Target, a DUF3783 domain-containing protein from Lachnospiraceae (possibly a single domain of it): MEKKILYIHRKDVDKVNKVRGVAIIRKIRLLSAPEEEILSLPEDAELLKFIGFSPKEVGEFLTDLKKLGIRVDLKCMETEHNRDWSLLQLYKELEEEHQYMTARRQEQQNEENPS

Starting binder, a 126-residue nanobody (VHH): QVQLVESGGGLVQAGGSLRLSCAASGNIADFRFAGWYRQTPGSQRELVATIGIRAGNFAGNTNYVDSVKGRFTISGDNAKNTVYLQMSSLKPEDTAVYYCNLLRTLLPISGNYYYWGQGTQVTVSS

The predicted pose of the binder on its target:
């Protein structure tokens, strides 16, 4: 399956260029989204969607981004479950998942260091 | 840990109906999706249907593979911590072992994010 990404950052053009550069070097196709859907997101929205990647390939791509000092909090793989979601719905689901994961880390830290 | 137990499989004639159940023991609040998959010998598991989980409750976000749309319905019972697959208008090609699963994340990069039941056999005779 051909590997593709959808990467959106509404504000940071330099970051967009760097993420796209990694994709181009790895021969990953760049997808776009309709402008009206992008404009429905918050002004500082950022997200990364992987299509056709194996788990190992996702890890390698994220490692390349980390080497450039790039971190993307809201990320997913395309599945049969989320394929038909609008961009806004995808963003909201990623935001909710991120909030859950952050809250769980806080709870685990409190249990390990209760003082 | 969460454990999943499927039931409701069996032998049915083509055109018939079955209702599969998947009872989850334990806390499912950390999971994002429940789903039904099926597998025939020599093939990979195939997604059949999914339903979203929000704060430990089965949500109304459902999705189906095209071959079962209009025939199968996924649903959940929050009080029983159970997800169902109502199958109707069954065809011989629906014959498979059906597995339920829970998926923890939108970025499922390891098997630690997928939890599987043991499966239940559905056999549709012509």
């Amino acid at each position: 399956m051909e590997k593709k990404i959808l990467y959106i950052h509404r504000k940071d053009v330099d970051k967009v260029n760097k993420v796209r550069g990694v994709a181009i070097i790895r021969k990953i196709r760049l997808l776009s989204a309709p402008e009206e859907e992008i404009l429905s997101l918050p002004e500082d929205a950022e997200l990364l969607k992987f299509i056709g990647f194996s788990p190992k390939e996702v890890g390698e791509f994220l490692t390349d981004l980390k080497k450039l000092g790039i971190r993307v909090d809201l990320k997913c793989m395309e599945t049969e479950h989320n394929r038909d979601w609008s961009l806004l719905q995808l963003y909201k689901e990623l935001e909710e998942e991120h909030q859950y994961m952050t809250a769980r880390r806080q709870e685990q830290q409190n249990e390990e260091n209760p003082s | 840990q969460v454990q999943l137990v499927e039931s409701g499989g069996g032998l049915v004639q083509a055109g018939g109906s079955l209702r599969l159940s998947c009872a989850a023991s334990g806390n499912i609040a950390d999971f994002r999706f429940a789903g039904w998959y099926r597998q025939t010998p020599g093939s990979q598991r195939e997604l059949v249907a999914t339903i979203g989980i929000r704060a430990g409750n089965f949500a109304g976000n459902t999705n189906y593979v095209d071959s079962v749309k209009g025939r199968f319905t996924i649903s959940g019972d929050n009080a029983k911590n159970t997800v169902y697959l109502q199958m109707s208008s069954l065809k011989p090609e629906d014959t498979a072992v059906y597995y339920c699963n829970l998926l923890r994340t939108l970025l499922p990069i390891s098997g630690n994010y997928y939890y599987w039941g043991q499966g239940t056999q559905v056999t549709v005779s012509s």

The site combined a helical face of the target, bearing acidic E93, E96 and E97, with a strand (K75 to M77) and a loop containing H81 and W85. The binder initially met the acidic residues with arginines from CDR1 and CDR2, the loop with F33, and the strand with hydrophobic CDR3 residues. Residues were numbered sequentially along each chain, without an antibody numbering scheme. All structures and outcomes here were predicted by a structural model and, although plausible, were not verified by measurement.

Against the target, the F33L/L107W variant was predicted to perform worse than the starting design. Binder F33 had rested against target H81 and W85, and binder L107 against target K75 and C76. The variant could not be placed reliably on the target. Losing a flat ring at the loop or adding bulk at the strand could each have been responsible.

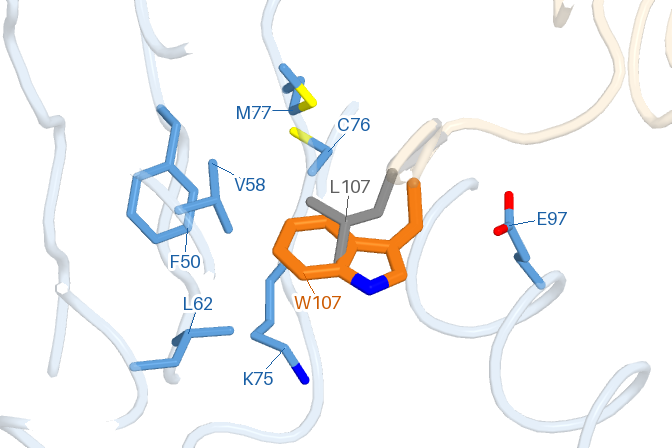
L107W near target K75, C76 and M77, with the old side chain in gray, the new one in orange and target residues in blue. Dashes in these pictures mark polar contacts in a single prediction; the discussion ignores those that don't recur across predictions.

For variant F33I, the modelled outcome was looser binding than the starting design, and no dependable complex emerged. Isoleucine kept the position hydrophobic but offered no aromatic face to target H81 and W85. This suggested that the two rings favored a flat partner over a branched aliphatic one.

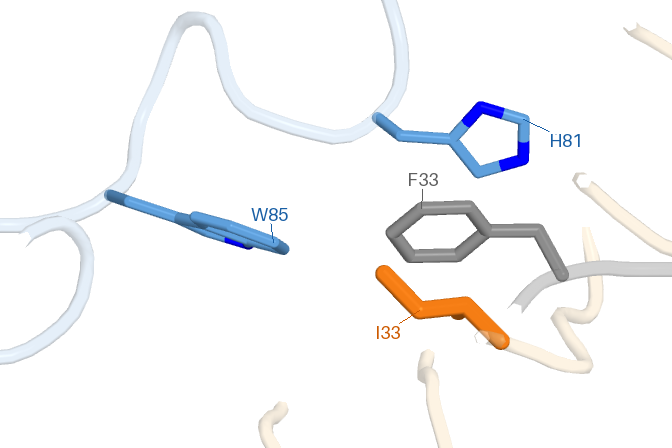
F33I beside target H81 and W85.

Within the binder, R32K was predicted to decrease affinity for the target. R32 in CDR1 had formed salt bridges with target E93 and E97, lain against E97 and hydrogen-bonded to the E93 backbone. With lysine, the binding arrangement became uncertain. Positive charge alone was evidently insufficient, perhaps because lysine lacks the broad, planar end of arginine.

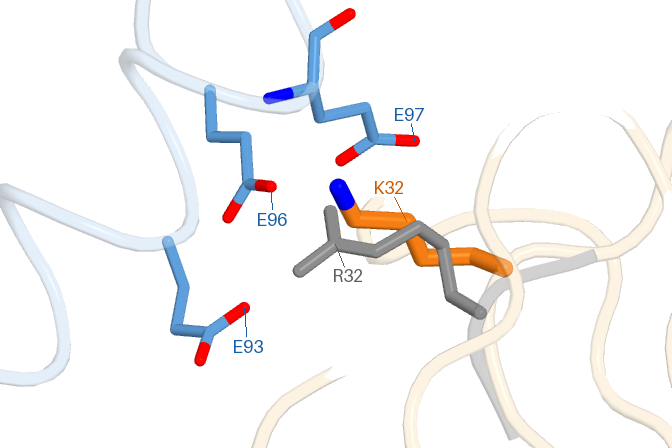
R32K with target E93, E96 and E97.

The L106Y/L107S variant was predicted to perform worse than the starting design, still the best design so far. Binder L106 had nestled among target W85, E93, L94 and E97, while its backbone hydrogen-bonded to M77 and E97. The model found no convincing placement for the variant. A larger ring at 106 and a small polar group at 107 might both have disturbed CDR3 packing, but their effects were not separable.

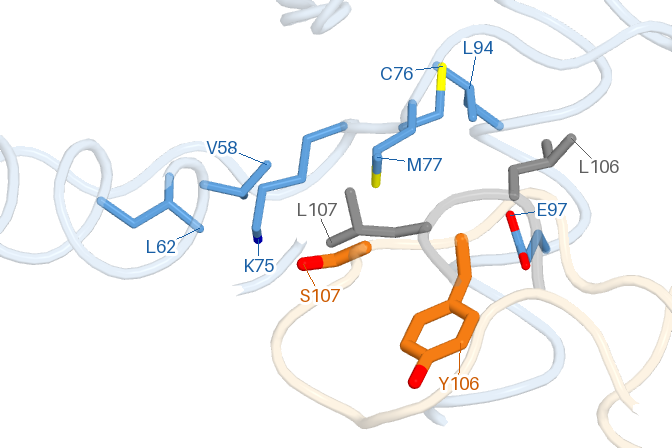
L106Y and L107S near target K75, C76, M77, L94 and E97.

Variant D30Q/L106F gave a binder expected to be looser than the best design so far, with an unresolved binding mode. Binder D30 had formed a salt bridge with target R104, which neutral glutamine could not reproduce. Phenylalanine also put a rigid ring where leucine had fitted against target W85 and L94. Either substitution could have accounted for the decline.

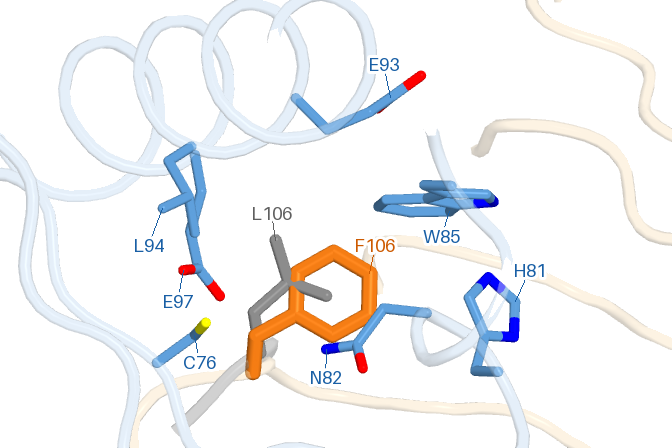
L106F near target W85, E93, L94 and E97.

The L107I substitution lowered the binder's predicted affinity, and the model no longer settled on a complex. Leucine had lain along target K75 and C76. Isoleucine has the same size and similar hydrophobicity but branches closer to the backbone, so the fit against this strand appeared to depend on shape.

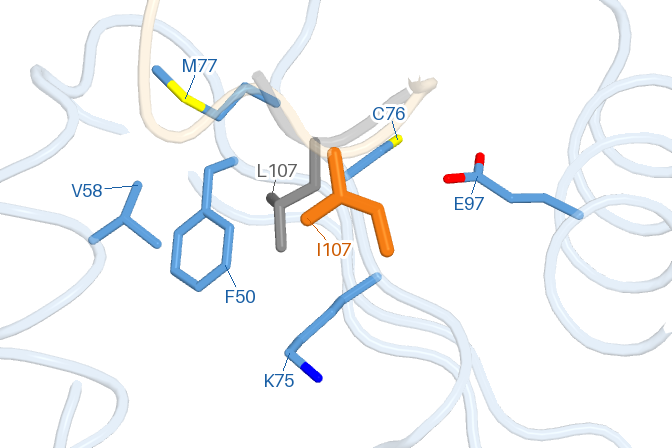
L107I beside target K75, C76 and M77.

Against the target, the R32W form was predicted to perform better than the best design so far, and it was carried forward. Tryptophan gave up arginine's salt bridges, hydrogen-bonded to target E93 and spread across E96, E97 and Y100. Its indole probably suited this surface by covering the glutamates' aliphatic stems and a neighboring ring while still donating a hydrogen bond.

The binder also shifted on the target, so the gain may not have been purely local. Binder R104 acquired a salt bridge with target E97 and contact with M101. Binder T105 moved against target W85 and lost its earlier hydrogen bond to E97, while binder L106 left W85 and lost its backbone pairing with M77.

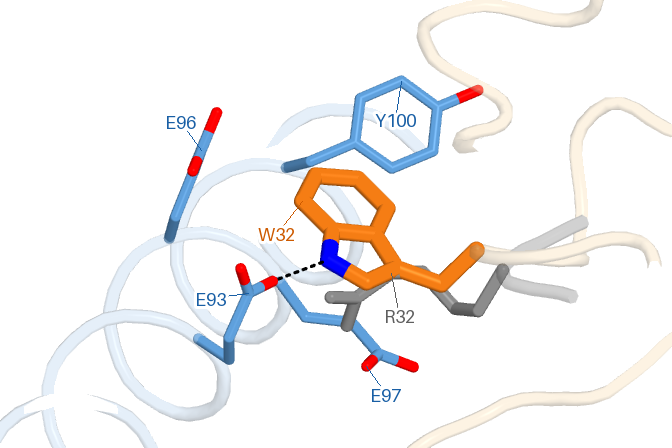
R32W with target E93, E96, E97 and Y100.

For variant R54A, built on the R32W design, the computed outcome was far looser binding than that design. R54 in CDR2 had formed salt bridges with target E93 and E96. Alanine could supply neither the reach nor the charge, and no credible complex was obtained. With R32 already replaced, R54 was probably an important counter-charge for this pair of glutamates.

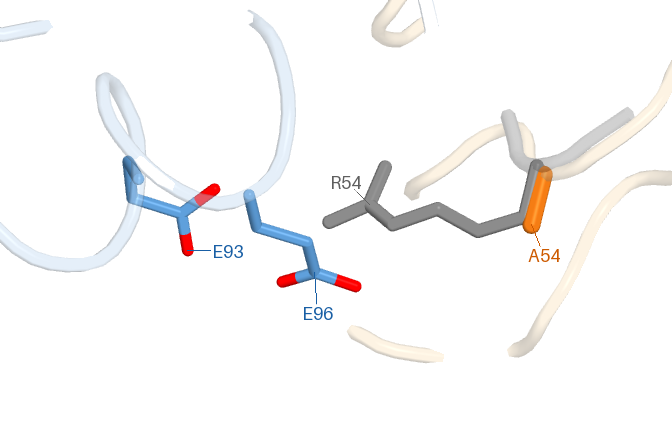
R54A with target E93 and E96, the variant being superimposed on the earlier design's pose.

Within the binder, L107S sharply decreased predicted affinity relative to the best design so far. In the shifted complex, L107 had contacted target F50, K75, C76 and M77, and its backbone had hydrogen-bonded to that of K75. The serine variant could not be positioned with confidence. A short polar side chain presumably left this largely nonpolar patch uncovered.

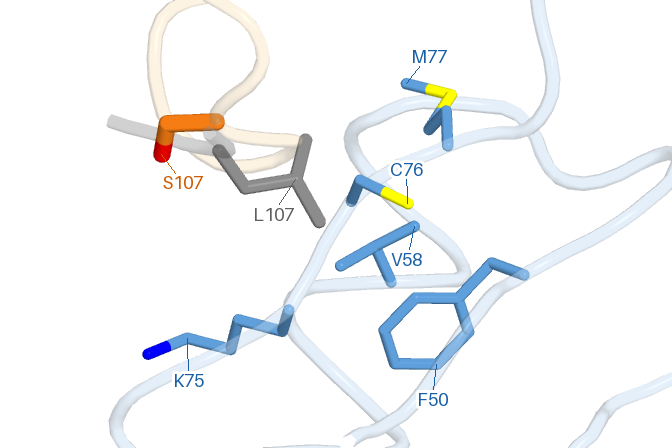
L107S near target F50, K75, C76 and M77.

The L106H form was predicted to perform far worse than the best design so far, and its placement was uncertain. Binder L106 had by then settled among target L74, L94, E97 and H98, with a backbone hydrogen bond to E97. A polar imidazole was probably a poor match for the two target leucines. The tyrosine and phenylalanine variants were consistent with rings fitting badly here, although each had carried a second substitution and preceded the shift.

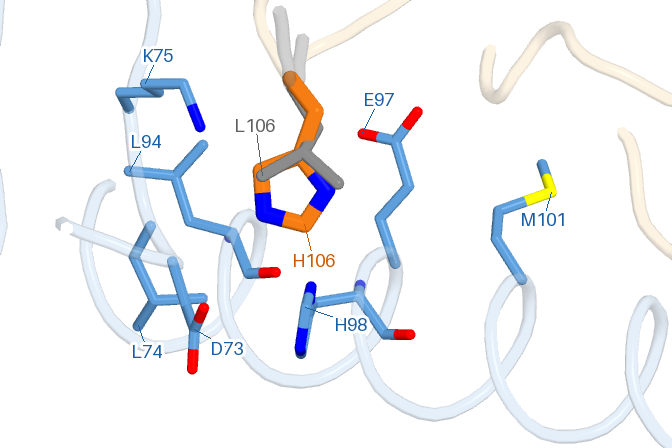
L106H among target L74, L94, E97 and H98.

Variant F33Y/T105L gave a binder predicted to be tighter than the best design so far, and both substitutions were retained. Binder Y33 preserved phenylalanine's packing on target H81, W85 and E93 and added a hydrogen bond to E93. Binder L105 kept threonine's contacts with target W85 and L94 and its backbone hydrogen bond to E97, while also reaching N82 and E93. The added hydroxyl and fuller nonpolar packing were both plausible contributors, but neither was tested alone. The gain came even though binder R104 lost its contacts with target E97 and M101.

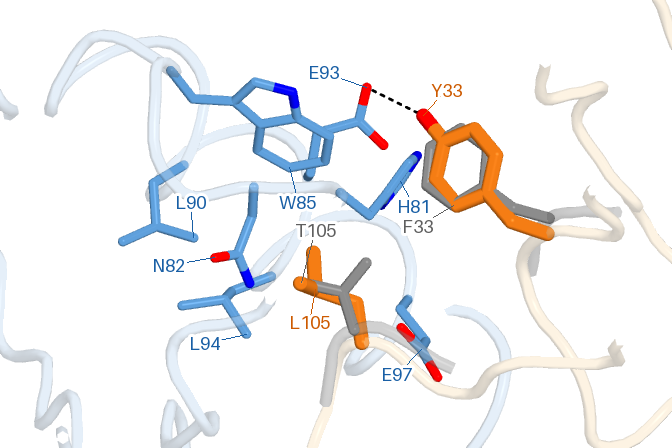
F33Y and T105L near target H81, N82, W85, E93 and L94.

The Y33S substitution greatly reduced predicted affinity compared with the F33Y/T105L design. Serine only grazed target H81, losing tyrosine's packing on W85 and E93 and its hydrogen bond. Binder W32 moved onto target H81 and W85, abandoning E93, E96 and E97, and binder D30 gained contact with target M101. The ring at 33 therefore seemed both to cover the target loop and to keep W32 on the helix.

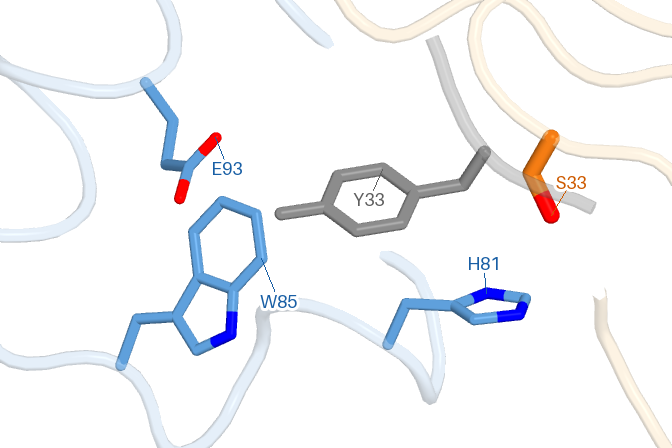
Y33S with target H81, W85 and E93.

Against the target, the A29M/L103F form was predicted to perform better than the best design so far, and it replaced that design. Binder M29 kept alanine's backbone hydrogen bond to target Y100 and extended to target R104, plausibly lying along its aliphatic stem. Binder F103 touched target H81 as leucine had, now ring against ring. Elsewhere, binder R104 regained target E97 and M101, binder L105 reached target C76, and binder Y113 lost contact with target M77. The benefit could not be assigned to either substitution individually.

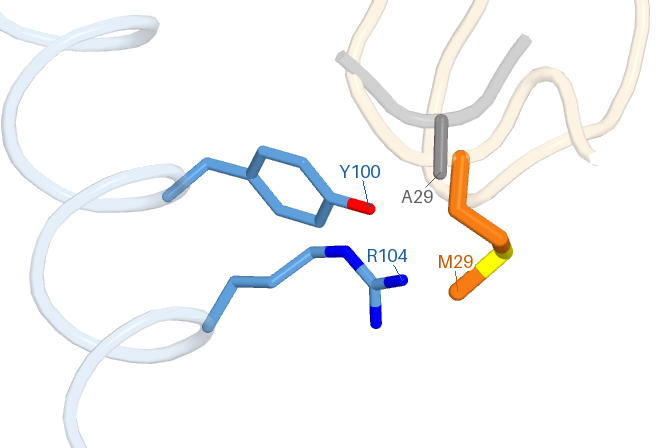
A29M beside target Y100 and R104.

For variant P108Y, modelled binding was on a par with the A29M/L103F design, which remained the best design so far. Binder P108 had no persistent target contact in that design, and tyrosine merely brushed target M101 and R105. Binder R104 lost its salt bridge with target E97, and binder L105 its contact with target C76, without evident cost. Position 108 appeared peripheral enough to accept a ring without benefiting from it.

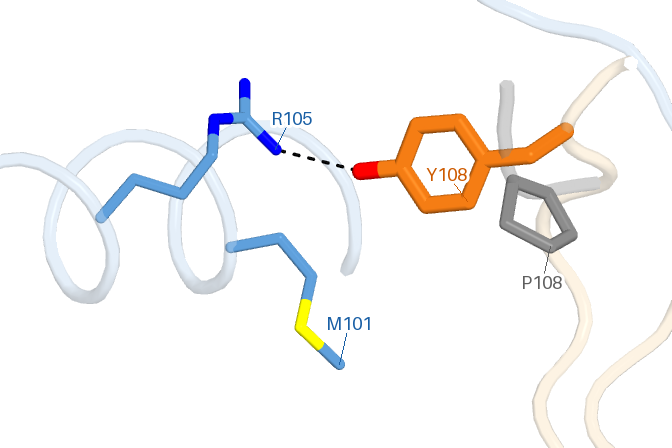
P108Y near target M101 and R105.

Within the binder, R54K decreased predicted affinity relative to the best design so far and was not retained. Arginine had bridged target E93 and E96, whereas lysine paired only with E96. Binder W32 also lost its hydrogen bond to E93. Together with R54A, this suggested that charge preserved part of the interaction, but that arginine's wider guanidinium group was needed to engage both glutamates.

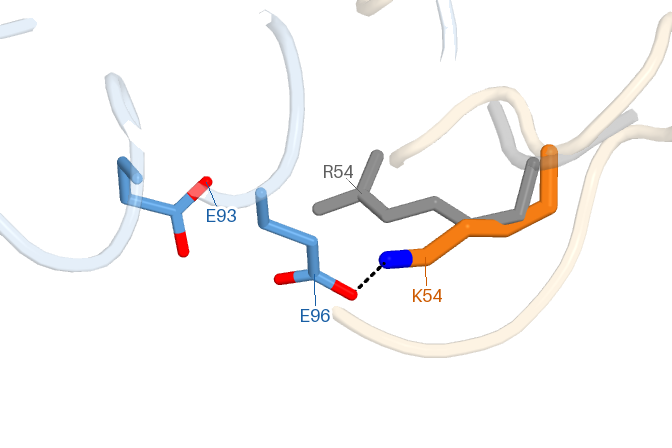
R54K with target E93 and E96.

The best design overall carried A29M, R32W, F33Y, L103F and T105L. It had a confidently modelled interface and was predicted to bind far better than the starting design.

Final binder: QVQLVESGGGLVQAGGSLRLSCAASGNIMDFWYAGWYRQTPGSQRELVATIGIRAGNFAGNTNYVDSVKGRFTISGDNAKNTVYLQMSSLKPEDTAVYYCNLFRLLLPISGNYYYWGQGTQVTVSS

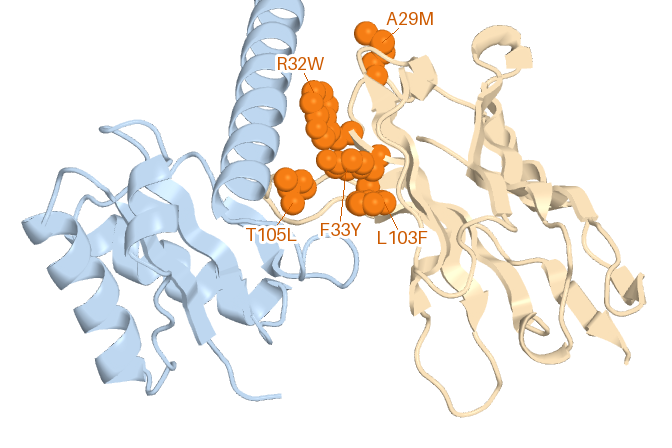
The final complex, with the target in pale blue, the binder in pale orange and side chains that differ from the start as orange spheres.

Overall, the predictions favored a binder that met the target's acidic helix with both aromatic surface and well-placed charge. Tryptophan at binder position 32 covered target E96, E97 and Y100, and arginine at 54 bridged E93 and E96. An aromatic residue at 33 lay against target H81, with tyrosine also hydrogen-bonding to E93. In CDR3, the favored design used leucines at 105, 106 and 107 to cover the surface from target W85 and L94 across to F50 and the K75 to M77 strand, supported by backbone hydrogen bonds to E97 and K75. Binder M29 and D30 met target R104, and binder F103 met target H81, although the individual value of these residues, like that of Y33's hydroxyl and L105, was not established.

The predictions disfavored lysine in place of arginine at 32 or 54, alanine at 54, non-aromatic residues at 33, histidine and possibly other rings at 106, and serine or even isoleucine at 107. Added bulk at 108 offered no predicted advantage.